The binder covers a broad, mostly helical surface of tRNA dimethylallyltransferase from Spiroplasma citri, where aromatic and aliphatic patches lie among charged side chains and a few short strands. The starting design is a 94-residue minibinder with three helices. All structures here are computed, as is every verdict on whether an edit strengthens, weakens or preserves binding; nothing is measured.

Target sequence: MHPNNRKRVWRALEYYLQTGILKSSNDHHRNEWYIEPYIIGLLPDKAELHQYLFDRVLRLTKQGLFAEVEAAYKYCNYDLTKQSMKIIGCSEIIRYLKGELSYEATLAAMVQANKFYAKKQITWFKHQLTNVHWYSFSYSQFDNLCQKIIVELKNSNYLKL

Starting binder, the initial lead: GDDDDDEDLEGYSPEELEAIRERSFEEAREAVFEMVKEEFGDEIDDEAELRAMADMQLAQLISILATKYAKLKSEEAVLEILKSRADAYFSALQ

Computed backbone of the complex, before any changes:
């Protein structure tokens, strides 16, 4: 086993992306087209993220998420350990179906589960990626953010027109 | 193919490149799983849940790193990638 899985991931993804565009051999052109990537991370404003997650939970509910979870639960013979039962929010909906949560408490619990997962994802990327250009993300100012990023890419020679 | 782009493609056929590509993806998938298990394994004890999280992290890593290769054409292409990334940044949430 390799002692540094981060290097293993970076090398594997480099080959994957390169073979999708160019051949995978690094020996001949490693320095020419493997330059330091300009990695862009979008970090959402916390209040907007929380509202976005709430709105998504409501939207998924209107699209029939509760019925979908109920059908999957029945299909799995009421076994929560099945892979199909590992959707974020699924266990909360099942508690609602069992009468353990009110509808509003279920939605709140689903939102909290999504917040927890989003926090873990952000934490993981901050730990694993060291050269990320983090930009605060706001839906209301997204066009302005995009123009700022484009200007910065031009100034750094990563966008050559 | 290889013949059209072959200054960088010495010695590998299209079939060999595809095999390397598939092997590289699976290598990345397993390595990310091991990292996620190391980081979150004491909070998440269900291996299927750890696998699902790892696969979502892998998809985001691919998206992030692909911006290196997407910078080359136009402002419009960059804008489309940024919009896609903003919509899918936490794709596990949808």
């Amino acid at each position: 086993m390799h002692p540094n899985n981060r290097k293993r991931v970076w090398r594997a993804l480099e080959y994957y992306l390169q073979t999708g565009i160019l051949k995978s051999s690094n020996d001949h052109h490693r320095n020419e087209w493997y330059i330091e990537p300009y990695i862009i991370g979008l970090l959402p404003d916390k209040a907007e993220l929380h509202q976005y997650l709430f709105d998504r939970v409501l939207r998924l509910t209107k699209q029939g998420l509760f019925a979908e979870v109920e059908a999957a639960y029945k299909y799995c013979n009421y076994d929560l350990t099945k892979q199909s039962m590992k959707i974020i929010g699924c266990s909360e909906i099942i508690r609602y179906l069992k009468g353990e949560l009110s509808y509003e408490a279920t939605l709140a619990a689903m939102v909290q589960a999504n917040k927890f997962y989003a926090k873990k994802q952000i934490t993981w990327f901050k730990h694993q990626l060291t050269n990320v250009h983090w930009y605060s993300f706001s839906y209301s100012q997204f066009d302005n953010l995009c123009q700022k990023i484009i200007v910065e890419l031009k100034n750094s020679n990563y966008l050559k027109l | 193919g290889d013949d059209d782009d072959d200054e960088d493609l010495e010695g590998y056929s299209p079939e060999e490149l595809e095999a390397i590509r598939e092997r590289s993806f699976e290598e990345a998938r397993e390595a990310v799983f091991e990292m996620v298990k190391e980081e979150f394994g004491d909070e998440i004890d269900d291996e299927a849940e750890l696998r699902a999280m790892a696969d979502m992290q892998l998809a985001q890593l691919i998206s992030i790193l692909a911006t290196k290769y997407a910078k080359l054409k136009s402002e419009e292409a960059v804008l489309e990638i940024l919009k896609s990334r903003a919509d899918a940044y936490f794709s596990a949430l949808q």

The first variant is Leu61Val, in the binder's second helix, where leucine touches target Leu13, Trp124, Phe125 and Leu129. With this edit, the complex is predicted to form as readily as before. Valine keeps only Phe125, but the pose shifts and binder Val32 and Phe40 find new contacts, which may compensate. The starting design remains the current lead.

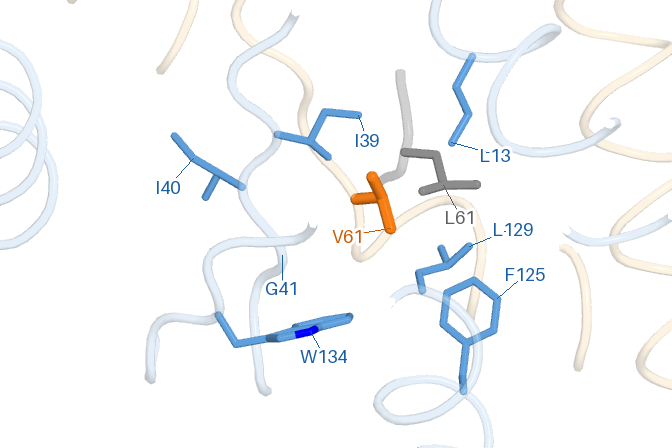
Leu61Val near target Leu13, Phe125 and Leu129, with the old binder laid onto the new pose, the old side chain gray, the new one orange and target residues blue. Only one of the repeated predictions is pictured each time, with dashes for its possible hydrogen bonds; a bond that most other predictions lack is treated as absent in the text.

Ile20Asn changes a first-helix residue that rests against target Thr19. Under this variant, interaction is predicted to be disfavoured. The binder cannot be placed reliably, so there are no new contacts to interpret. Asparagine is polar and a poor helix former, and either property could be responsible. The edit is dropped.

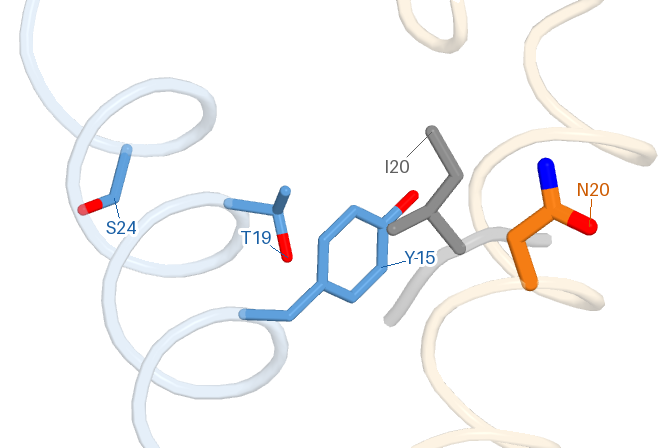
Ile20Asn with target Tyr15, Thr19 and Ser24.

Ala31Gly removes a first-helix methyl group lying against target Arg8 and Val9. The computed outcome is a complex of essentially unchanged stability. Glycine only grazes Val9, while small contacts come and go elsewhere, suggesting that the methyl contributes little. The current lead stands.

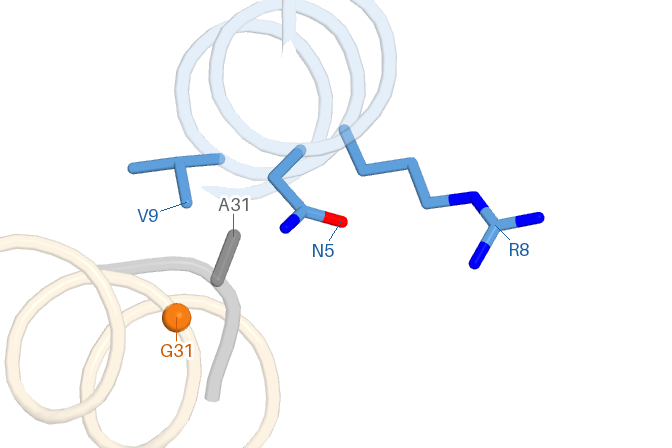
Ala31Gly with target Asn5, Arg8 and Val9.

Gln57Phe replaces a second-helix glutamine that meets target Gln121 and Trp124. It likely makes a tighter binder than the current lead. The ring keeps both partners and adds Lys120 and Phe125, and a flat, nonpolar side chain probably suits this aromatic patch better than an amide. This variant becomes the current lead.

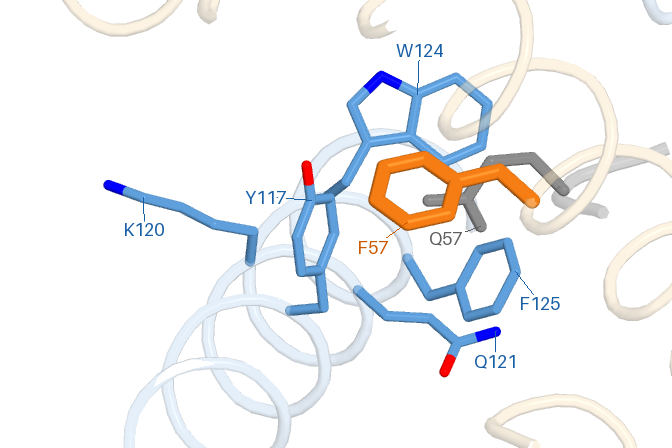
Gln57Phe with target Lys120, Gln121, Trp124 and Phe125.

Asp3Ser and Val78Thr come together. Asp3, in the binder's opening loop, brushes target Arg11, while Val78 in the third helix sits against Ile150, Leu153 and Leu159. Think of the pair as neutral for predicted binding. Ser3 has no lasting partner, and Thr78 only skims the same hydrophobic patch. Threonine's valine-like shape may limit the cost. Neither edit is kept.

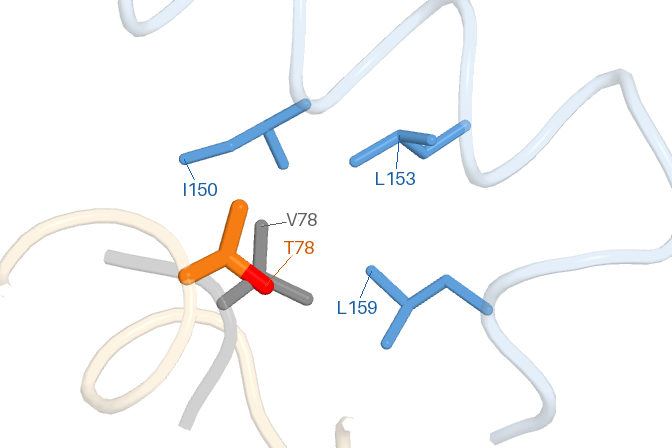
Val78Thr with target Ile150, Leu153 and Leu159.

Leu79Ile alters the next third-helix position, which contacts target Cys146 and Ile150. If the binder takes this edit, the complex is expected to form about as readily. Isoleucine retains both partners, so the site seems to accept either branching pattern, although a few contacts lapse elsewhere. Leucine stays.

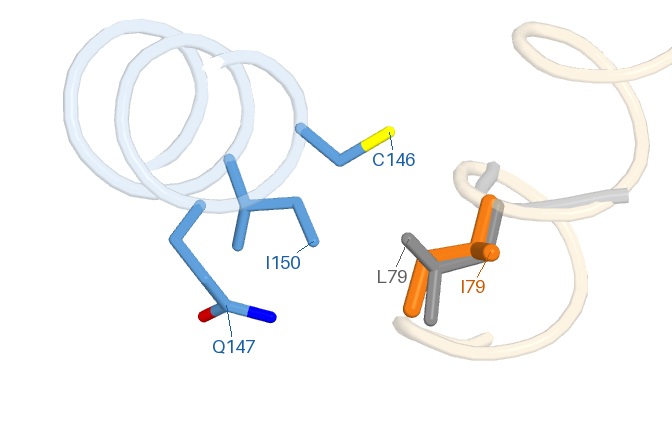
Leu79Ile with target Cys146, Gln147 and Ile150.

Ser24Asp and Ala28Glu put acids into the first helix, where serine lies against target Tyr15 and Tyr16, and alanine against Leu13. Under this variant, modelled interaction is strongly disfavoured. No dependable binding arrangement emerges. Larger, charged groups may crowd this close-fitting face and be costly to bury, but the blame cannot be divided between them. Both are discarded.

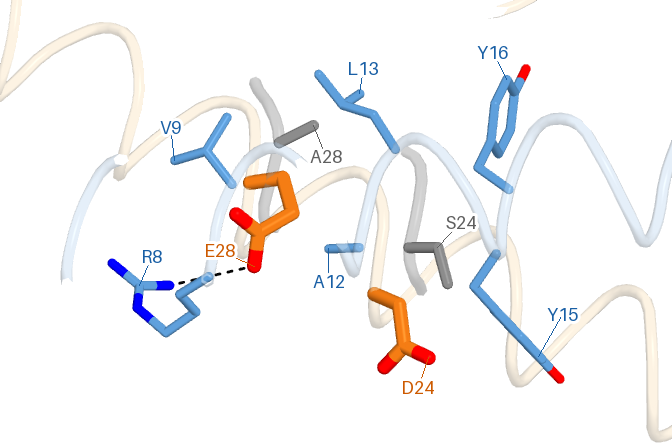
Ser24Asp and Ala28Glu with target Ala12, Leu13, Tyr15 and Tyr16.

Lys71Ile changes a second-helix lysine that forms a salt bridge with target Asp27 and leans on Trp33. The predicted outcome is a large stabilization of the complex. Isoleucine takes up different partners, the target's Tyr38, Ile40, Leu153 and Tyr158. Burial in this hydrophobic cluster is plausibly worth much more than the lost ion pair. The variant becomes the current lead.

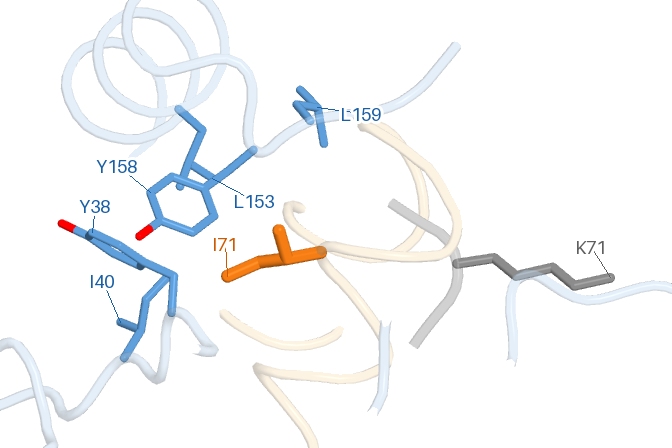
Lys71Ile with target Tyr38, Ile40, Leu153 and Tyr158, the old binder laid onto the new pose.

Ala31Gly returns, now with Ala86Lys. In the current lead, Ala31 lightly touches target Asn5 and Val9, and third-helix Ala86 contacts Phe137 and Phe142. The pair likely yields a tighter binder. Gly31 remains marginal, while Lys86 lies against Tyr139 and Phe142, where its long hydrocarbon stem may cover the rings. Ala31Gly alone made little difference, which points toward the lysine, but that was in an earlier background and does not settle the credit. Both edits enter the current lead.

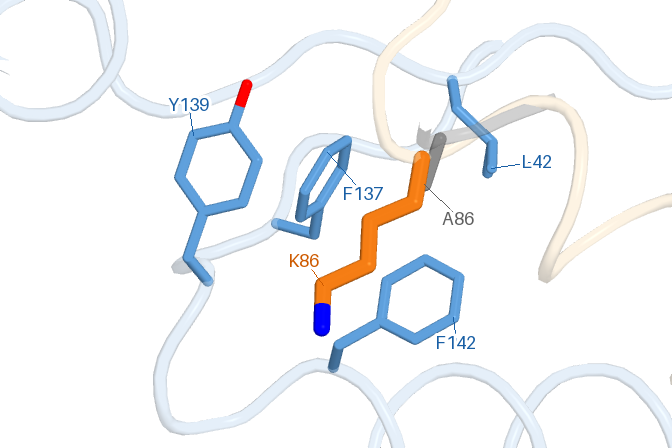
Ala86Lys with target Phe137, Tyr139 and Phe142.

Ile64Tyr and Phe90Asp alter separate sites. Second-helix Ile64 touches target Phe125, Leu129 and Val132, and Phe90 in the binder's tail touches Leu49, Tyr52 and Leu53. Think of the combination as a neutral change in computed binding. Tyr64 trades Val132 for Ile39, while Asp90 hydrogen-bonds to Tyr52 and forms a salt bridge with Arg56. Polar bonds may replace the lost hydrophobic contact, or the edits may offset each other. Neither is adopted.

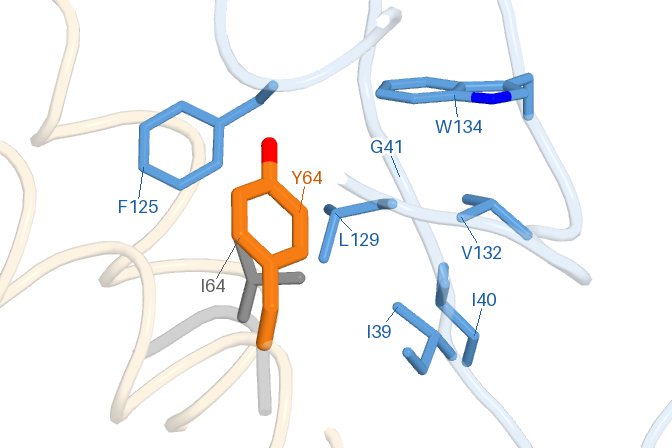
Ile64Tyr with target Ile39, Phe125, Leu129 and Val132.

Glu7Leu sits in the opening loop, where the binder's backbone hydrogen-bonds to target Tyr15. With leucine here, the complex is predicted to form just as readily. The backbone bond survives and the side chain now meets the tyrosine, but extra contact from a probably mobile loop seems to add little. The current lead is retained.

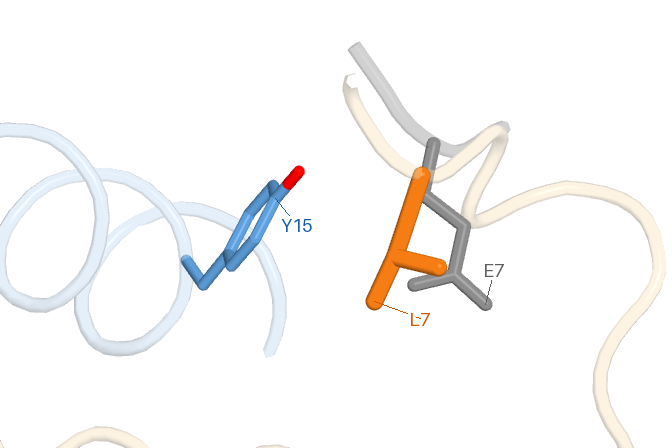
Glu7Leu with target Tyr15.

Phe25Tyr adds a hydroxyl to a first-helix ring resting on target Tyr16. Under this variant, interaction is expected to be largely unaffected. The ring contact persists and the hydroxyl gains no hydrogen bond to the target, which probably explains the indifference. Phenylalanine stays.

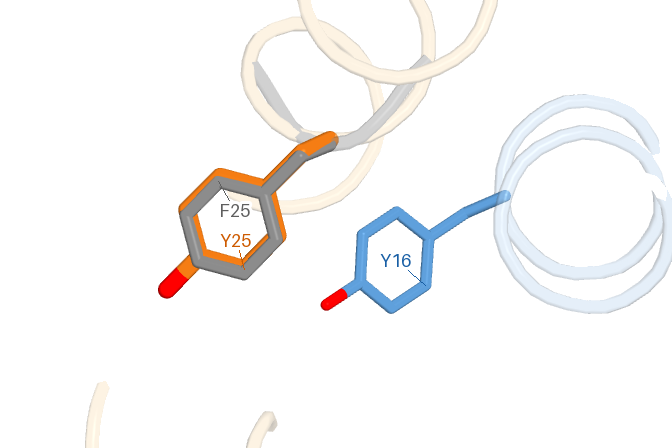
Phe25Tyr with target Tyr16.

Glu10Asp and Ile64Val each shorten a side chain. Glu10 in the opening loop lies against target His28 and Arg30, and Ile64 against Phe125, Leu129 and Val132. The modelled outcome leaves the complex much as it was. Asp10 hydrogen-bonds to His28, and Val64 keeps Phe125 and Leu129. Tyrosine kept those too, so position 64 may tolerate a range of sizes, though it is never edited alone. The pair is set aside.

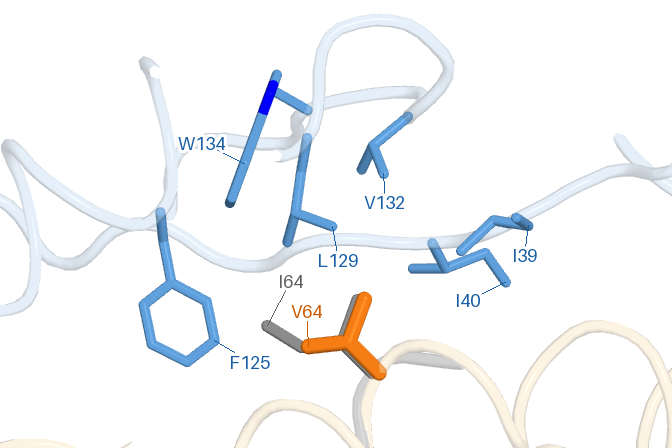
Ile64Val with target Phe125, Leu129 and Val132.

Met35Lys is combined with Ile71Thr. First-helix Met35 contacts target Met1, Val9, Trp124 and Gln128, while Ile71 occupies the cluster of Tyr38, Ile40, Leu153 and Tyr158. Together they likely make a much looser binder. Lys35 keeps most of methionine's neighbours but brings positive charge close to target Arg6, and Thr71 holds no stable contact. The earlier gain from Lys71Ile suggests that vacating the cluster is costly, and charge repulsion may add to the loss. Both edits are rejected.

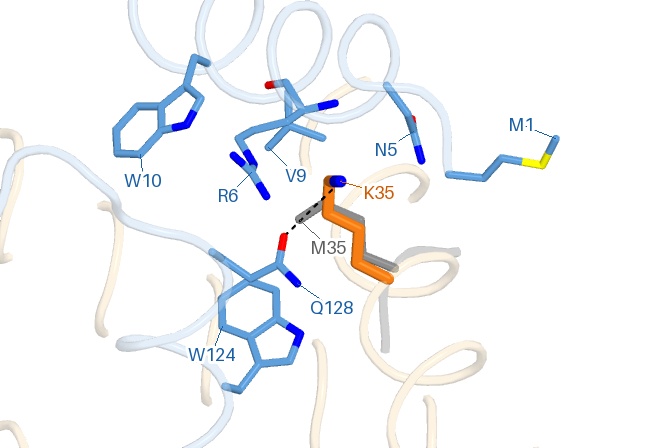
Met35Lys with target Arg6, Val9, Trp124 and Gln128.

Phe40Trp enlarges a first-helix ring lying against target Lys120 and Trp124. Think of it as a neutral edit for predicted binding. Tryptophan meets the same residues, so the site apparently has room for more bulk without rewarding it. The current lead is unchanged.

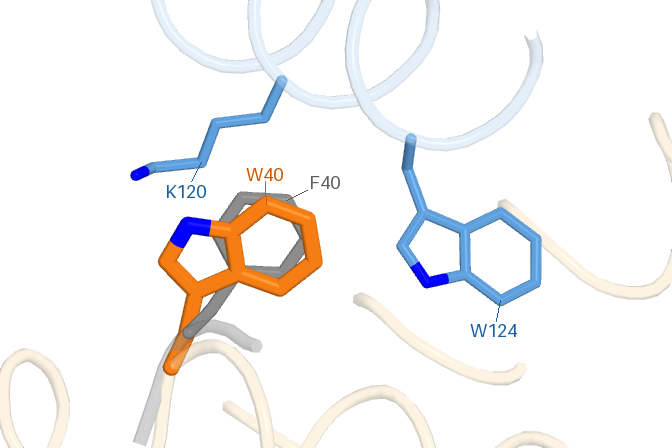
Phe40Trp with target Lys120 and Trp124.

Leu65Phe arrives with Leu93His. Second-helix Leu65 touches target Leu13, and Leu93 in the tail touches Leu60 and Ile88. If the binder takes both edits, the complex is predicted to form more readily. Phe65 spreads across Trp10, Leu13 and Glu14, whereas His93 gives up the leucine's partners and just brushes Glu68. The broader ring contact is the more plausible source of the gain, but neither edit is tested alone. Both are carried forward.

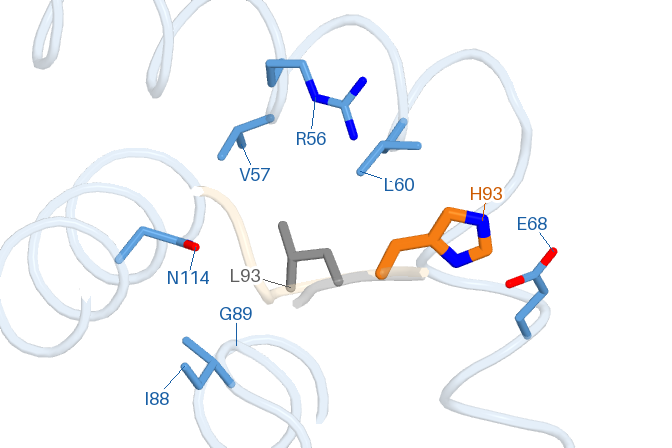
Leu93His with target Leu60, Glu68 and Ile88.

This last variant is the best design overall, with a confidently modelled interface and far better predicted binding than the start. It carries Ala31Gly, Gln57Phe, Leu65Phe, Lys71Ile, Ala86Lys and Leu93His.

Final binder: GDDDDDEDLEGYSPEELEAIRERSFEEAREGVFEMVKEEFGDEIDDEAELRAMADMFLAQLISIFATKYAILKSEEAVLEILKSRKDAYFSAHQ

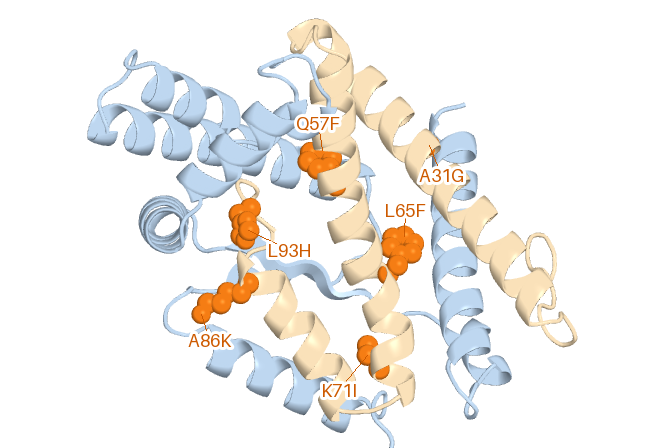
The whole final complex, with the target pale blue, the binder pale orange and side chains that differ from the start as orange spheres.

Against this target, the predictions chiefly favour nonpolar side chains that reach hydrophobic clusters from the binder's second helix. The clearest cases are isoleucine at binder position 71, beside target Tyr38, Leu153 and Tyr158, and phenylalanine at 57, against Trp124 and Phe125. With less certain individual credit, they favour phenylalanine at 65, over target Trp10 and Leu13, and lysine at 86, along Tyr139 and Phe142. Binder positions 25, 40, 61, 64 and 79 supply further hydrophobic contact and accept the related side chains tried, while edits to the opening loop bring no predicted gain.

The predictions also favour keeping the first helix's contact face uncharged, with isoleucine at 20, small residues at 24 and 28, and methionine at 35. The changes to avoid are asparagine at 20, acids together at 24 and 28, and lysine at 35, near target Arg6, combined with a short polar residue at 71.